Q: The target is a DUF4265 domain-containing protein from Mycolicibacterium.

Target sequence: MTRERFDTLGPPPGTRPRGALPMRFEIDTDDEHSWPPANSETLWVLPEPEARTYRVLSIPVLADGIAVNDTVLGEFANDNLMFKGKITSGGHSTIRIFIDHQVEEGILTERIAAIISEVEAAGCTVRRSGWDLIVAVDIPTLDAYEHVYDDCLIPRGEAGELAVESACMTFDT

Starting nanobody, numbered sequentially along the chain: QVQLVESGGGLVQAGGSLRLSCAASGFFFRGLYMAWYRQAPGKEREWVAAIDFFEGEIKYADSVKGRFTISRDNAKNTVYLQMNSLKPEDTAVYYCYVRLTRKYWGQGTQVTVSA

Folding the sequences together gives this model.
Amino acid sequence: MTRERFDTLGPPPGTRPRGALPMRFEIDTDDEHSWPPANSETLWVLPEPEARTYRVLSIPVLADGIAVNDTVLGEFANDNLMFKGKITSGGHSTIRIFIDHQVEEGILTERIAAIISEVEAAGCTVRRSGWDLIVAVDIPTLDAYEHVYDDCLIPRGEAGELAVESACMTFDT
Amino acid sequence: QVQLVESGGGLVQAGGSLRLSCAASGFFFRGLYMAWYRQAPGKEREWVAAIDFFEGEIKYADSVKGRFTISRDNAKNTVYLQMNSLKPEDTAVYYCYVRLTRKYWGQGTQVTVSA
Repeated sequence: MTRERFDTLGPPPGTRPRGALPMRFEIDTDDEHSWPPANSETLWVLPEPEARTYRVLSIPVLADGIAVNDTVLGEFANDNLMFKGKITSGGHSTIRIFIDHQVEEGILTERIAAIISEVEAAGCTVRRSGWDLIVAVDIPTLDAYEHVYDDCLIPRGEAGELAVESACMTFDT
Repeated sequence: QVQLVESGGGLVQAGGSLRLSCAASGFFFRGLYMAWYRQAPGKEREWVAAIDFFEGEIKYADSVKGRFTISRDNAKNTVYLQMNSLKPEDTAVYYCYVRLTRKYWGQGTQVTVSA
């Protein structure tokens, strides 16, 4: 599997949500090794009535400490809307699933599909990044969190098939 | 829950060798960026060696090239730093580092090289 380097990871493909603006989140990268593979990520956000405030609509793949439905501060710089800080949590959490890609291609394809199906069955939403390595997950409730961990992440993690990173955890667990 | 535990540090004479280990617990697998850093007293933490996402990309700081070798045992979920021809200037606390989208550090292991 080949991973492609990007300067900016774009927003989710498909139709732009009505009224949404692209907001750029800067990503800390290790210059010597070009990881993560992008130095910024663009997410769809929706303007809020209070000045310079926005609600996050997209599941972050790389941005740290951010979840769907969070309220964030933004500022325009050179025609780009830039993330300037998180204001309040929207009650969702973000995790990232890193899938072991050093397996036979048919096995990898089947595992990715099964993991996505199990995550969605638990009540979560996924975002594919264009890299099979990373599946980003929006977790809307504590119940969904418990189900996805019990039914998917713990068993498959113990089997060595994946690793999980808590990018933004709003549940007291 | 990434946990990193370094071991293998100690006191050694100049010219000697040590092998550091970093065991990652839980959900660790091939293809992750892994590195060793070190911090000498009164100095900034500095990068020493890394295995990046692609298995063929191993890099070393100039000060350790030819003397240190980084390697990985995926079955044991462990990364190693073989340190040969040690010098007093290699004295430092050595830290294991893993990067997913977040940065993870071990607690460090002391290496002391006597003249």

A: All structures and binding effects discussed here are predicted by computer, and none has been measured.

Q: What happens when the binder's Phe27 goes to Lys in CDR1 and Glu55 to Tyr in CDR2?

A: The variant ranks better and becomes the baseline. Position 27 only grazes the target, at Ala163 before and Tyr149 after. Glu55 has no stable partner, whereas Tyr55 rests against the target's Arg3. The pose also moves, bringing the binder's Phe28 against the target's helical Leu153, Ile154 and Gly157. The added burial may help, but neither mutation can be credited alone.

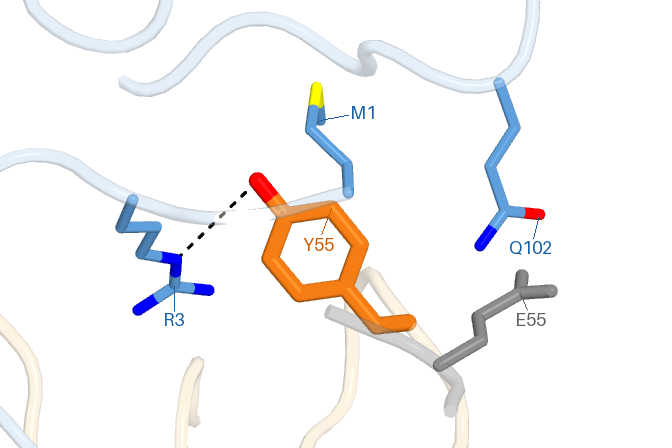
Glu55 to Tyr near the target's Met1, Arg3 and Gln102, with the old side chain gray, the new one orange and target residues blue. These views use one predicted model apiece and draw its polar contacts as dashes; a bond that most other predictions lack is treated as absent in the text.

Q: What about Leu32 to Trp in CDR1, Lys59 to Thr in CDR2, and Arg99 to Ser with Tyr104 to Phe in CDR3?

A: Together they are predicted to diminish binding. Trp32 keeps leucine's contacts with the target's Trp35 and Leu133 and adds Phe98 and Ile134, while position 59 stays marginal. However, Ser99 trades arginine's salt bridge to the target's Asp30 and hydrogen bond to the Asp28 backbone for a bond to Trp35. Phe104 lacks the hydroxyl that bonds to the target's Glu165. These polar losses plausibly outweigh the extra packing.

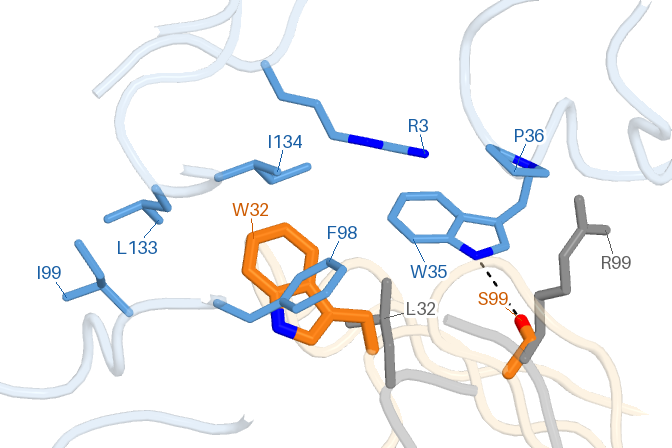
Leu32 to Trp and Arg99 to Ser, with the target's Trp35, Pro36, Phe98, Leu133 and Ile134.

Q: And Tyr55 to Gln together with Thr101 to Asp in CDR3?

A: This is expected to be a far weaker binder, and it has no reliable pose. In the baseline, Thr101 hydrogen-bonds to the target's Arg96 and Glu165 and touches Phe98. Aspartate would put a negative charge beside Glu165, a possible cause, though the ring at 55 disappears too.

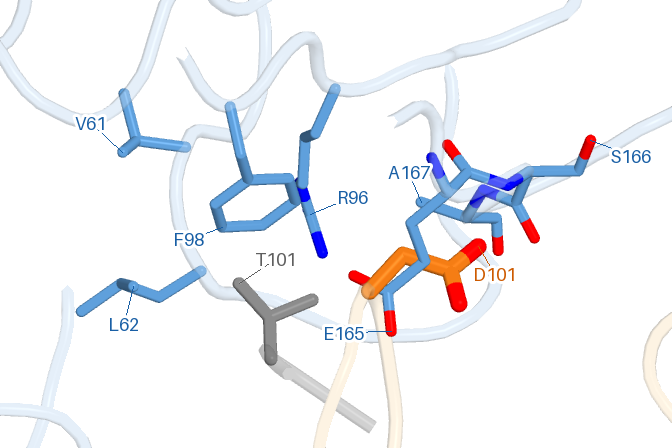
Thr101 to Asp laid onto the baseline pose, near the target's Arg96, Phe98 and Glu165.

Q: How does Arg99 to Tyr fare alone?

A: It ranks worse. The ring lies against the target's His33 and Trp35, but arginine's bonds to Asp30 and the Asp28 backbone are gone. Aromatic contact seems a poor substitute for a positive charge at this acidic loop.

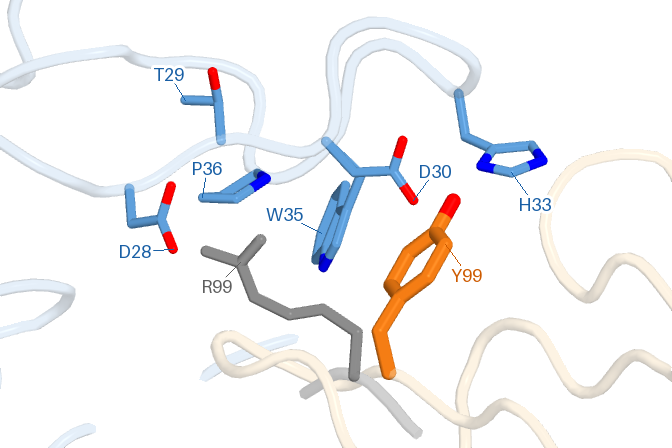
Arg99 to Tyr beside the target's Asp28, Asp30, His33 and Trp35.

Q: What does Arg102 to Val do, further along CDR3?

A: Predicted binding is about the same, so the baseline stays. Valine gives up the salt bridge to the target's Asp64 and the hydrogen bond to the Ser166 backbone. It still touches Asp64 and Glu165 and keeps the main-chain bond to Glu165, which suggests that the backbone matters more here than the charge.

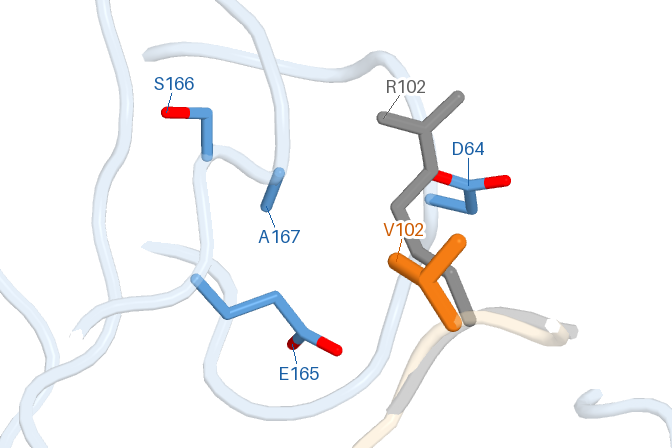
Arg102 to Val with the target's Asp64, Glu165 and Ser166.

Q: What about Arg99 to Lys?

A: Lysine is predicted to diminish binding. It touches the target's Trp35 and bonds to its backbone, but no longer engages Asp28 or Asp30. The binder's Tyr97 also loses its bond to that aspartate at 30. Charge alone appears insufficient, perhaps because arginine's longer, branched tip can donate hydrogen bonds in several directions.

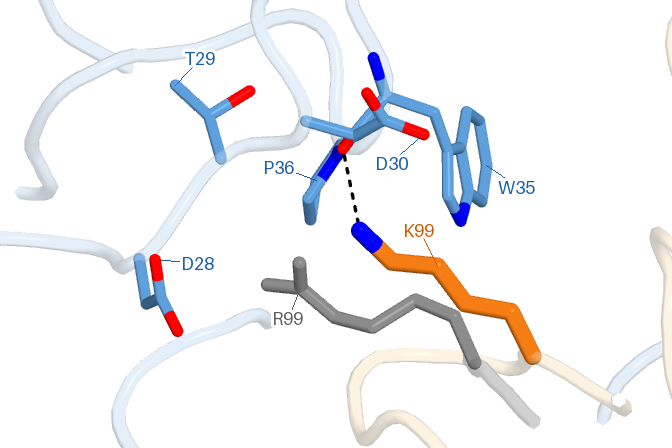
Arg99 to Lys near the target's Asp28, Asp30, Trp35 and Pro36.

Q: And Tyr55 to Phe?

A: The ranking is essentially unchanged, and tyrosine stays. Phenylalanine keeps the contact with the target's Arg3 and also meets Arg5, Trp35 and Pro37, while the binder's Asp52 loses a salt bridge to Arg3. The hydroxyl looks dispensable in this pose.

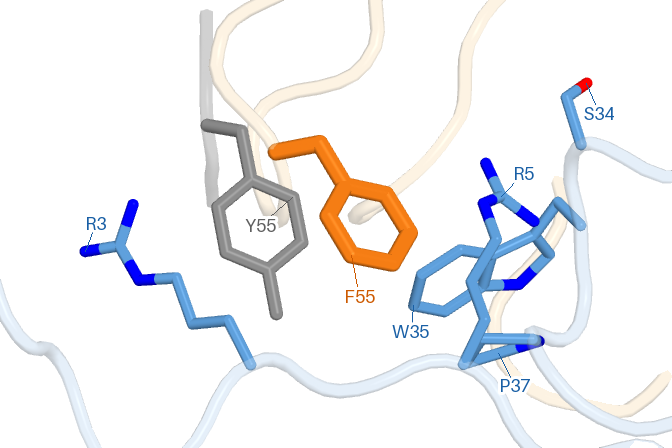
Tyr55 to Phe, with the old binder laid onto the new pose, near the target's Arg3, Arg5, Trp35 and Pro37.

Q: What comes of Tyr55 to Arg with Thr101 to Asn?

A: A weaker binder is expected. The pose shifts, and Arg55 bonds to the backbone of the target's His33 and Ser34 instead of resting on Arg3. Asn101 bonds to the target's Leu62 backbone but loses threonine's side-chain bonds to Arg96 and Glu165 and its contact with Phe98. Either mutation could be responsible.

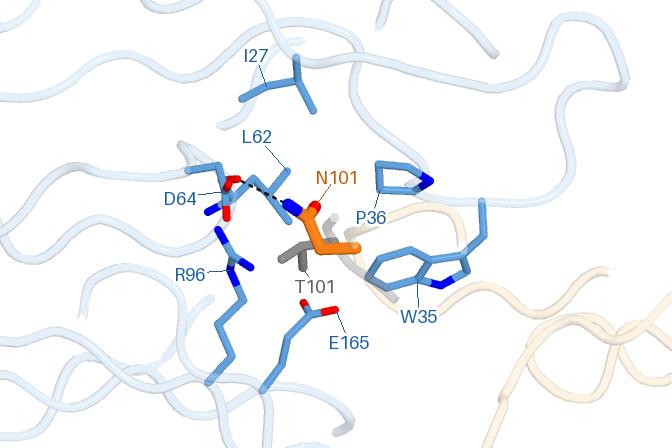
Thr101 to Asn among the target's Leu62, Arg96 and Glu165.

Q: How about Arg30 to Asn in CDR1, combined with Tyr55 to Trp, Arg99 to Val and Tyr104 to Lys?

A: That variant ranks far worse, and no dependable pose emerges. It removes the side chains that bond to the target's Leu162 backbone, Asp28, Asp30 and Glu165, and enlarges the ring beside Arg3. Losing Arg99 probably contributes, given the other substitutions there.

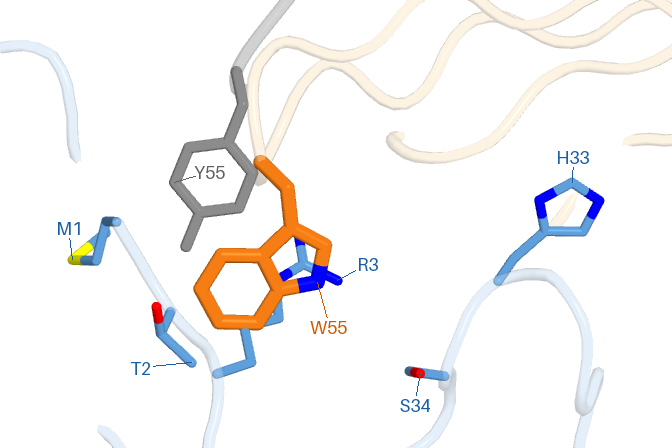
Tyr55 to Trp laid onto the baseline pose, near the target's Arg3, His33 and Ser34.

Q: What is the effect of Leu100 to Ile in CDR3?

A: It makes no real difference to the ranking, so leucine remains. Both isomers sit against the target's Phe98 and Glu165 and form a main-chain bond to Trp35. The site seems indifferent to where this side chain branches.

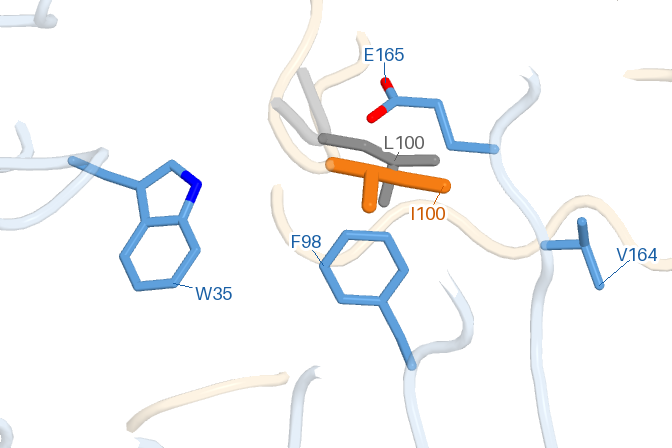
Leu100 to Ile with the target's Trp35, Phe98 and Glu165.

Q: And Leu32 to Tyr?

A: It ranks about level with the baseline and is not kept. Leucine touches the target's Trp35 and Leu133, whereas tyrosine lies against Phe98 and hydrogen-bonds to the backbone of Phe98 and Asp100. The exchange appears roughly even.

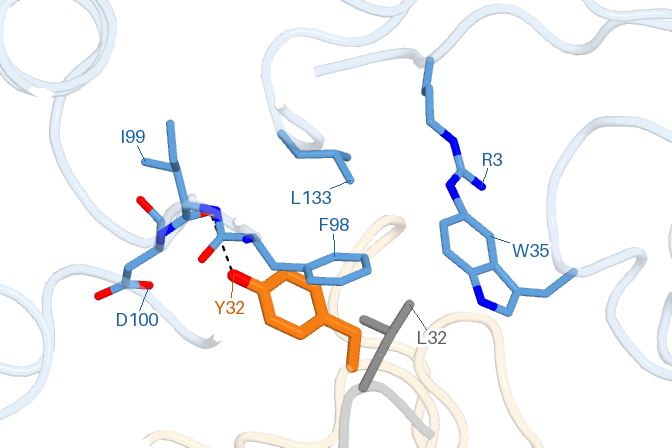
Leu32 to Tyr near the target's Trp35, Phe98, Asp100 and Leu133.

Q: What does Thr101 to Ile do?

A: It is predicted to boost binding and joins the baseline. Isoleucine sacrifices the side-chain hydrogen bonds to the target's Arg96 and Glu165 but keeps the main-chain bond to Glu165. It still touches Arg96 and Phe98 and now reaches Pro36 and Leu62. Despite its charged neighbors, this pocket seems to reward hydrophobic filling, which isoleucine supplies while keeping threonine's branched shape.

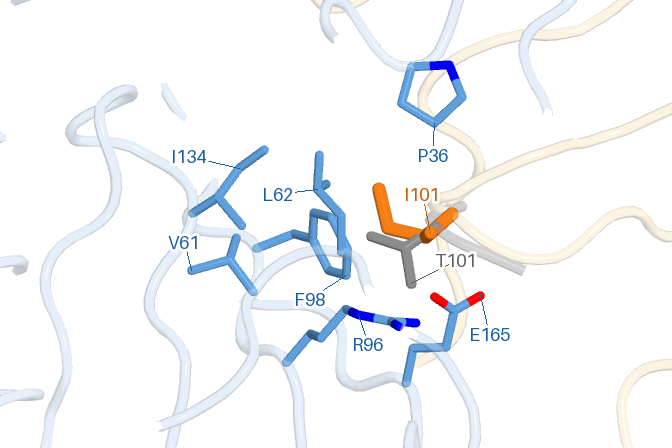
Thr101 to Ile among the target's Pro36, Leu62, Arg96, Phe98 and Glu165.

Q: What about Phe54 to Tyr in CDR2?

A: Predicted binding hardly moves, so phenylalanine stays. Either ring sits among the target's Arg3, Trp35, Trp131 and Leu133. Tyrosine loses the Ile134 contact and a main-chain bond to Arg3, while the binder's Asp52 gains a salt bridge to the target's Arg5. The new hydroxyl finds no partner on the target.

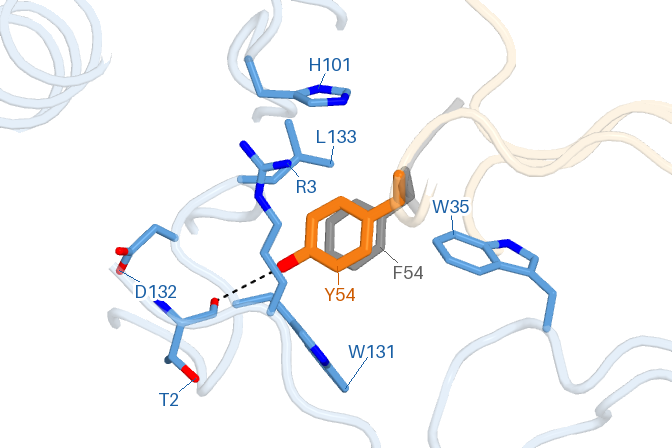
Phe54 to Tyr with the target's Arg3, Trp35, Trp131 and Leu133.

Q: And Ile101 to Tyr?

A: A far weaker binder is expected. Tyrosine still touches the target's Pro36, Leu62 and Arg96, and even adds bonds to the Trp35 and Leu62 backbones, but it loses Phe98 and the pose shifts. The binder's Phe28 leaves the target's Leu153, and its Leu32 and Tyr33 leave Trp35. The ring is probably too large for the pocket, so local gains come at the expense of CDR1.

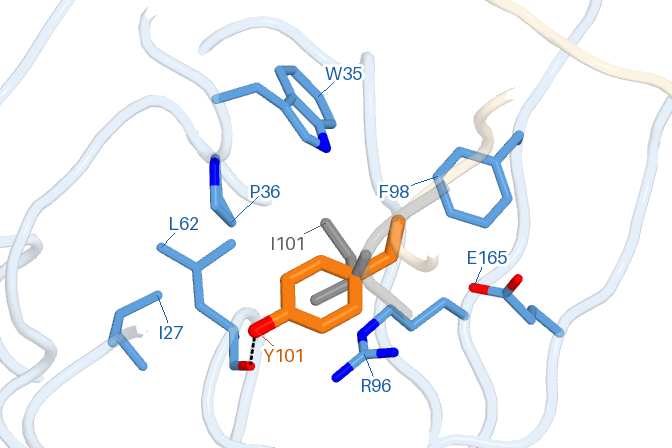
Ile101 to Tyr near the target's Trp35, Pro36, Leu62, Arg96 and Phe98.

Q: What happens with Phe54 to Met, Tyr55 to Phe and Glu57 to Asp in CDR2, plus Leu100 to Tyr?

A: The combination ranks worse. Met54 keeps the target's Trp35 and Trp131 but loses Arg3, Leu133 and Ile134. Phe55 cannot make the bonds that tyrosine now forms with the backbone of the target's Arg3 and Glu4. Asp57 preserves the salt bridge to Arg5, and Tyr100 keeps leucine's contacts while adding the target's Ala163. The losses in CDR2 are a plausible cause, though none is isolated.

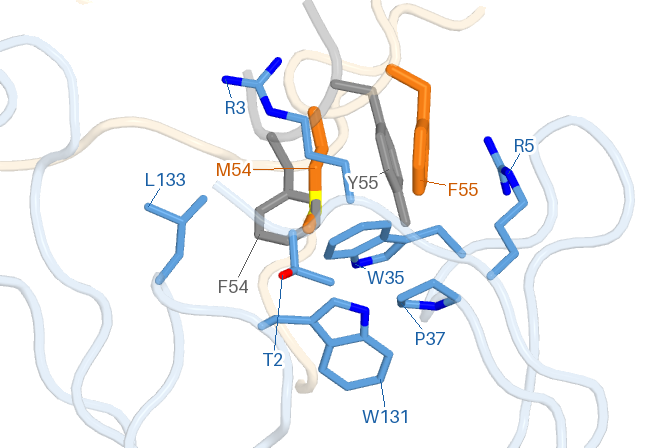
Phe54 to Met and Tyr55 to Phe, with the target's Arg3, Arg5, Trp35, Trp131 and Leu133.

Q: And Leu32 to Pro and Met34 to Glu in CDR1, with Phe53 to Ser and Phe54 to Tyr in CDR2?

A: This is expected to be a much stronger binder, and it becomes the baseline. Pro32 keeps the target's Trp35 and Phe98 and adds Leu133. Ser53 gives up the ring's contacts with the target's His101 and Gln102, and its main-chain bond moves from His101 to Gln102. Tyr54 leaves Arg3 for the target's Phe98, Ile99 and Asp100, retaining Leu133, while the binder's Tyr55 settles against His101.

Position 34 has no lasting target contact either way, so contacts cannot explain its role. Phe54 to Tyr alone changes little, which suggests that the gain needs at least one other mutation. The smaller residues at 32 and 53 may let CDR2 reseat.

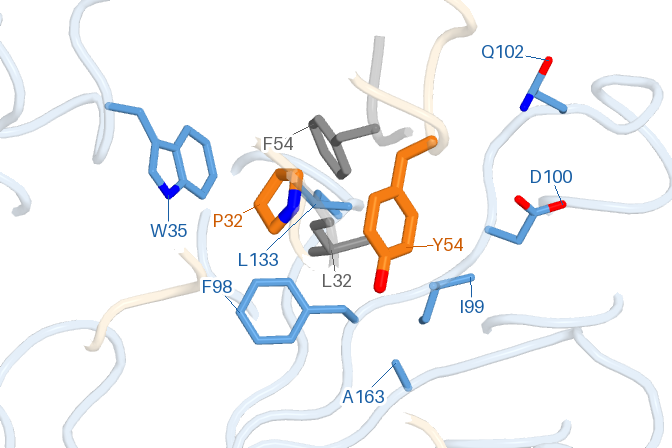
Phe54 to Tyr and Leu32 to Pro, with the old binder laid onto the new pose, near the target's Trp35, Phe98, Ile99, Asp100 and Leu133.

Q: Which design is best overall?

A: That last variant ranks far better than the start and has a confidently predicted interface. It carries Lys27, Pro32, Glu34, Ser53, Tyr54, Tyr55 and Ile101.

Its sequence is: QVQLVESGGGLVQAGGSLRLSCAASGKFFRGPYEAWYRQAPGKEREWVAAIDSYYGEIKYADSVKGRFTISRDNAKNTVYLQMNSLKPEDTAVYYCYVRLIRKYWGQGTQVTVSA

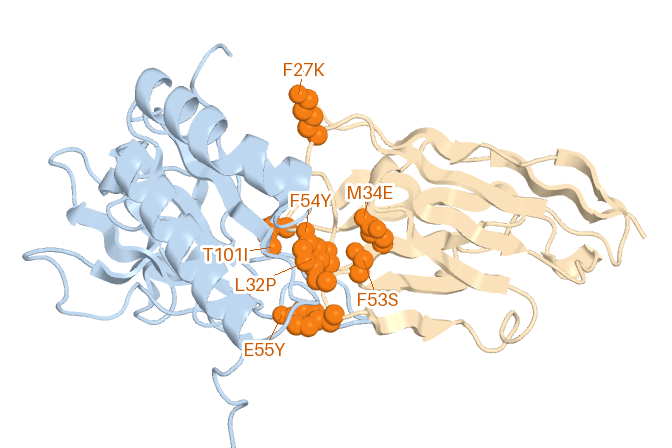
The whole final complex, with the target pale blue, the binder pale orange and side chains that differ from the start as orange spheres.

Q: What does this target want from a binder?

A: In CDR3, the predictions favor arginine at 99, facing the target's Asp28 and Asp30, and leucine or isoleucine at 100, against Phe98. Position 101 prefers a medium, branched hydrophobe for the pocket around the target's Pro36, Leu62 and Arg96. The main chain from 100 to 102 bonds to the target's Trp35 and Glu165, and position 102 tolerates valine. The binder's Tyr97, Lys103 and Tyr104 add polar links to nearby acidic residues.

In the other loops, the best model sets the binder's Phe28 against the target's helix at Ile154 and pairs Arg30 with the target's Asp100. It also favors compact residues at 32 and 53 together with aromatic rings at 54 and 55, although those are supported only in combination.

The predictions argue against replacing Arg99, even with lysine, and against a bulky ring at 101. Aspartate or asparagine at 101 and removal of the rings at 54 or 55 also look unfavorable, but appear only alongside other mutations.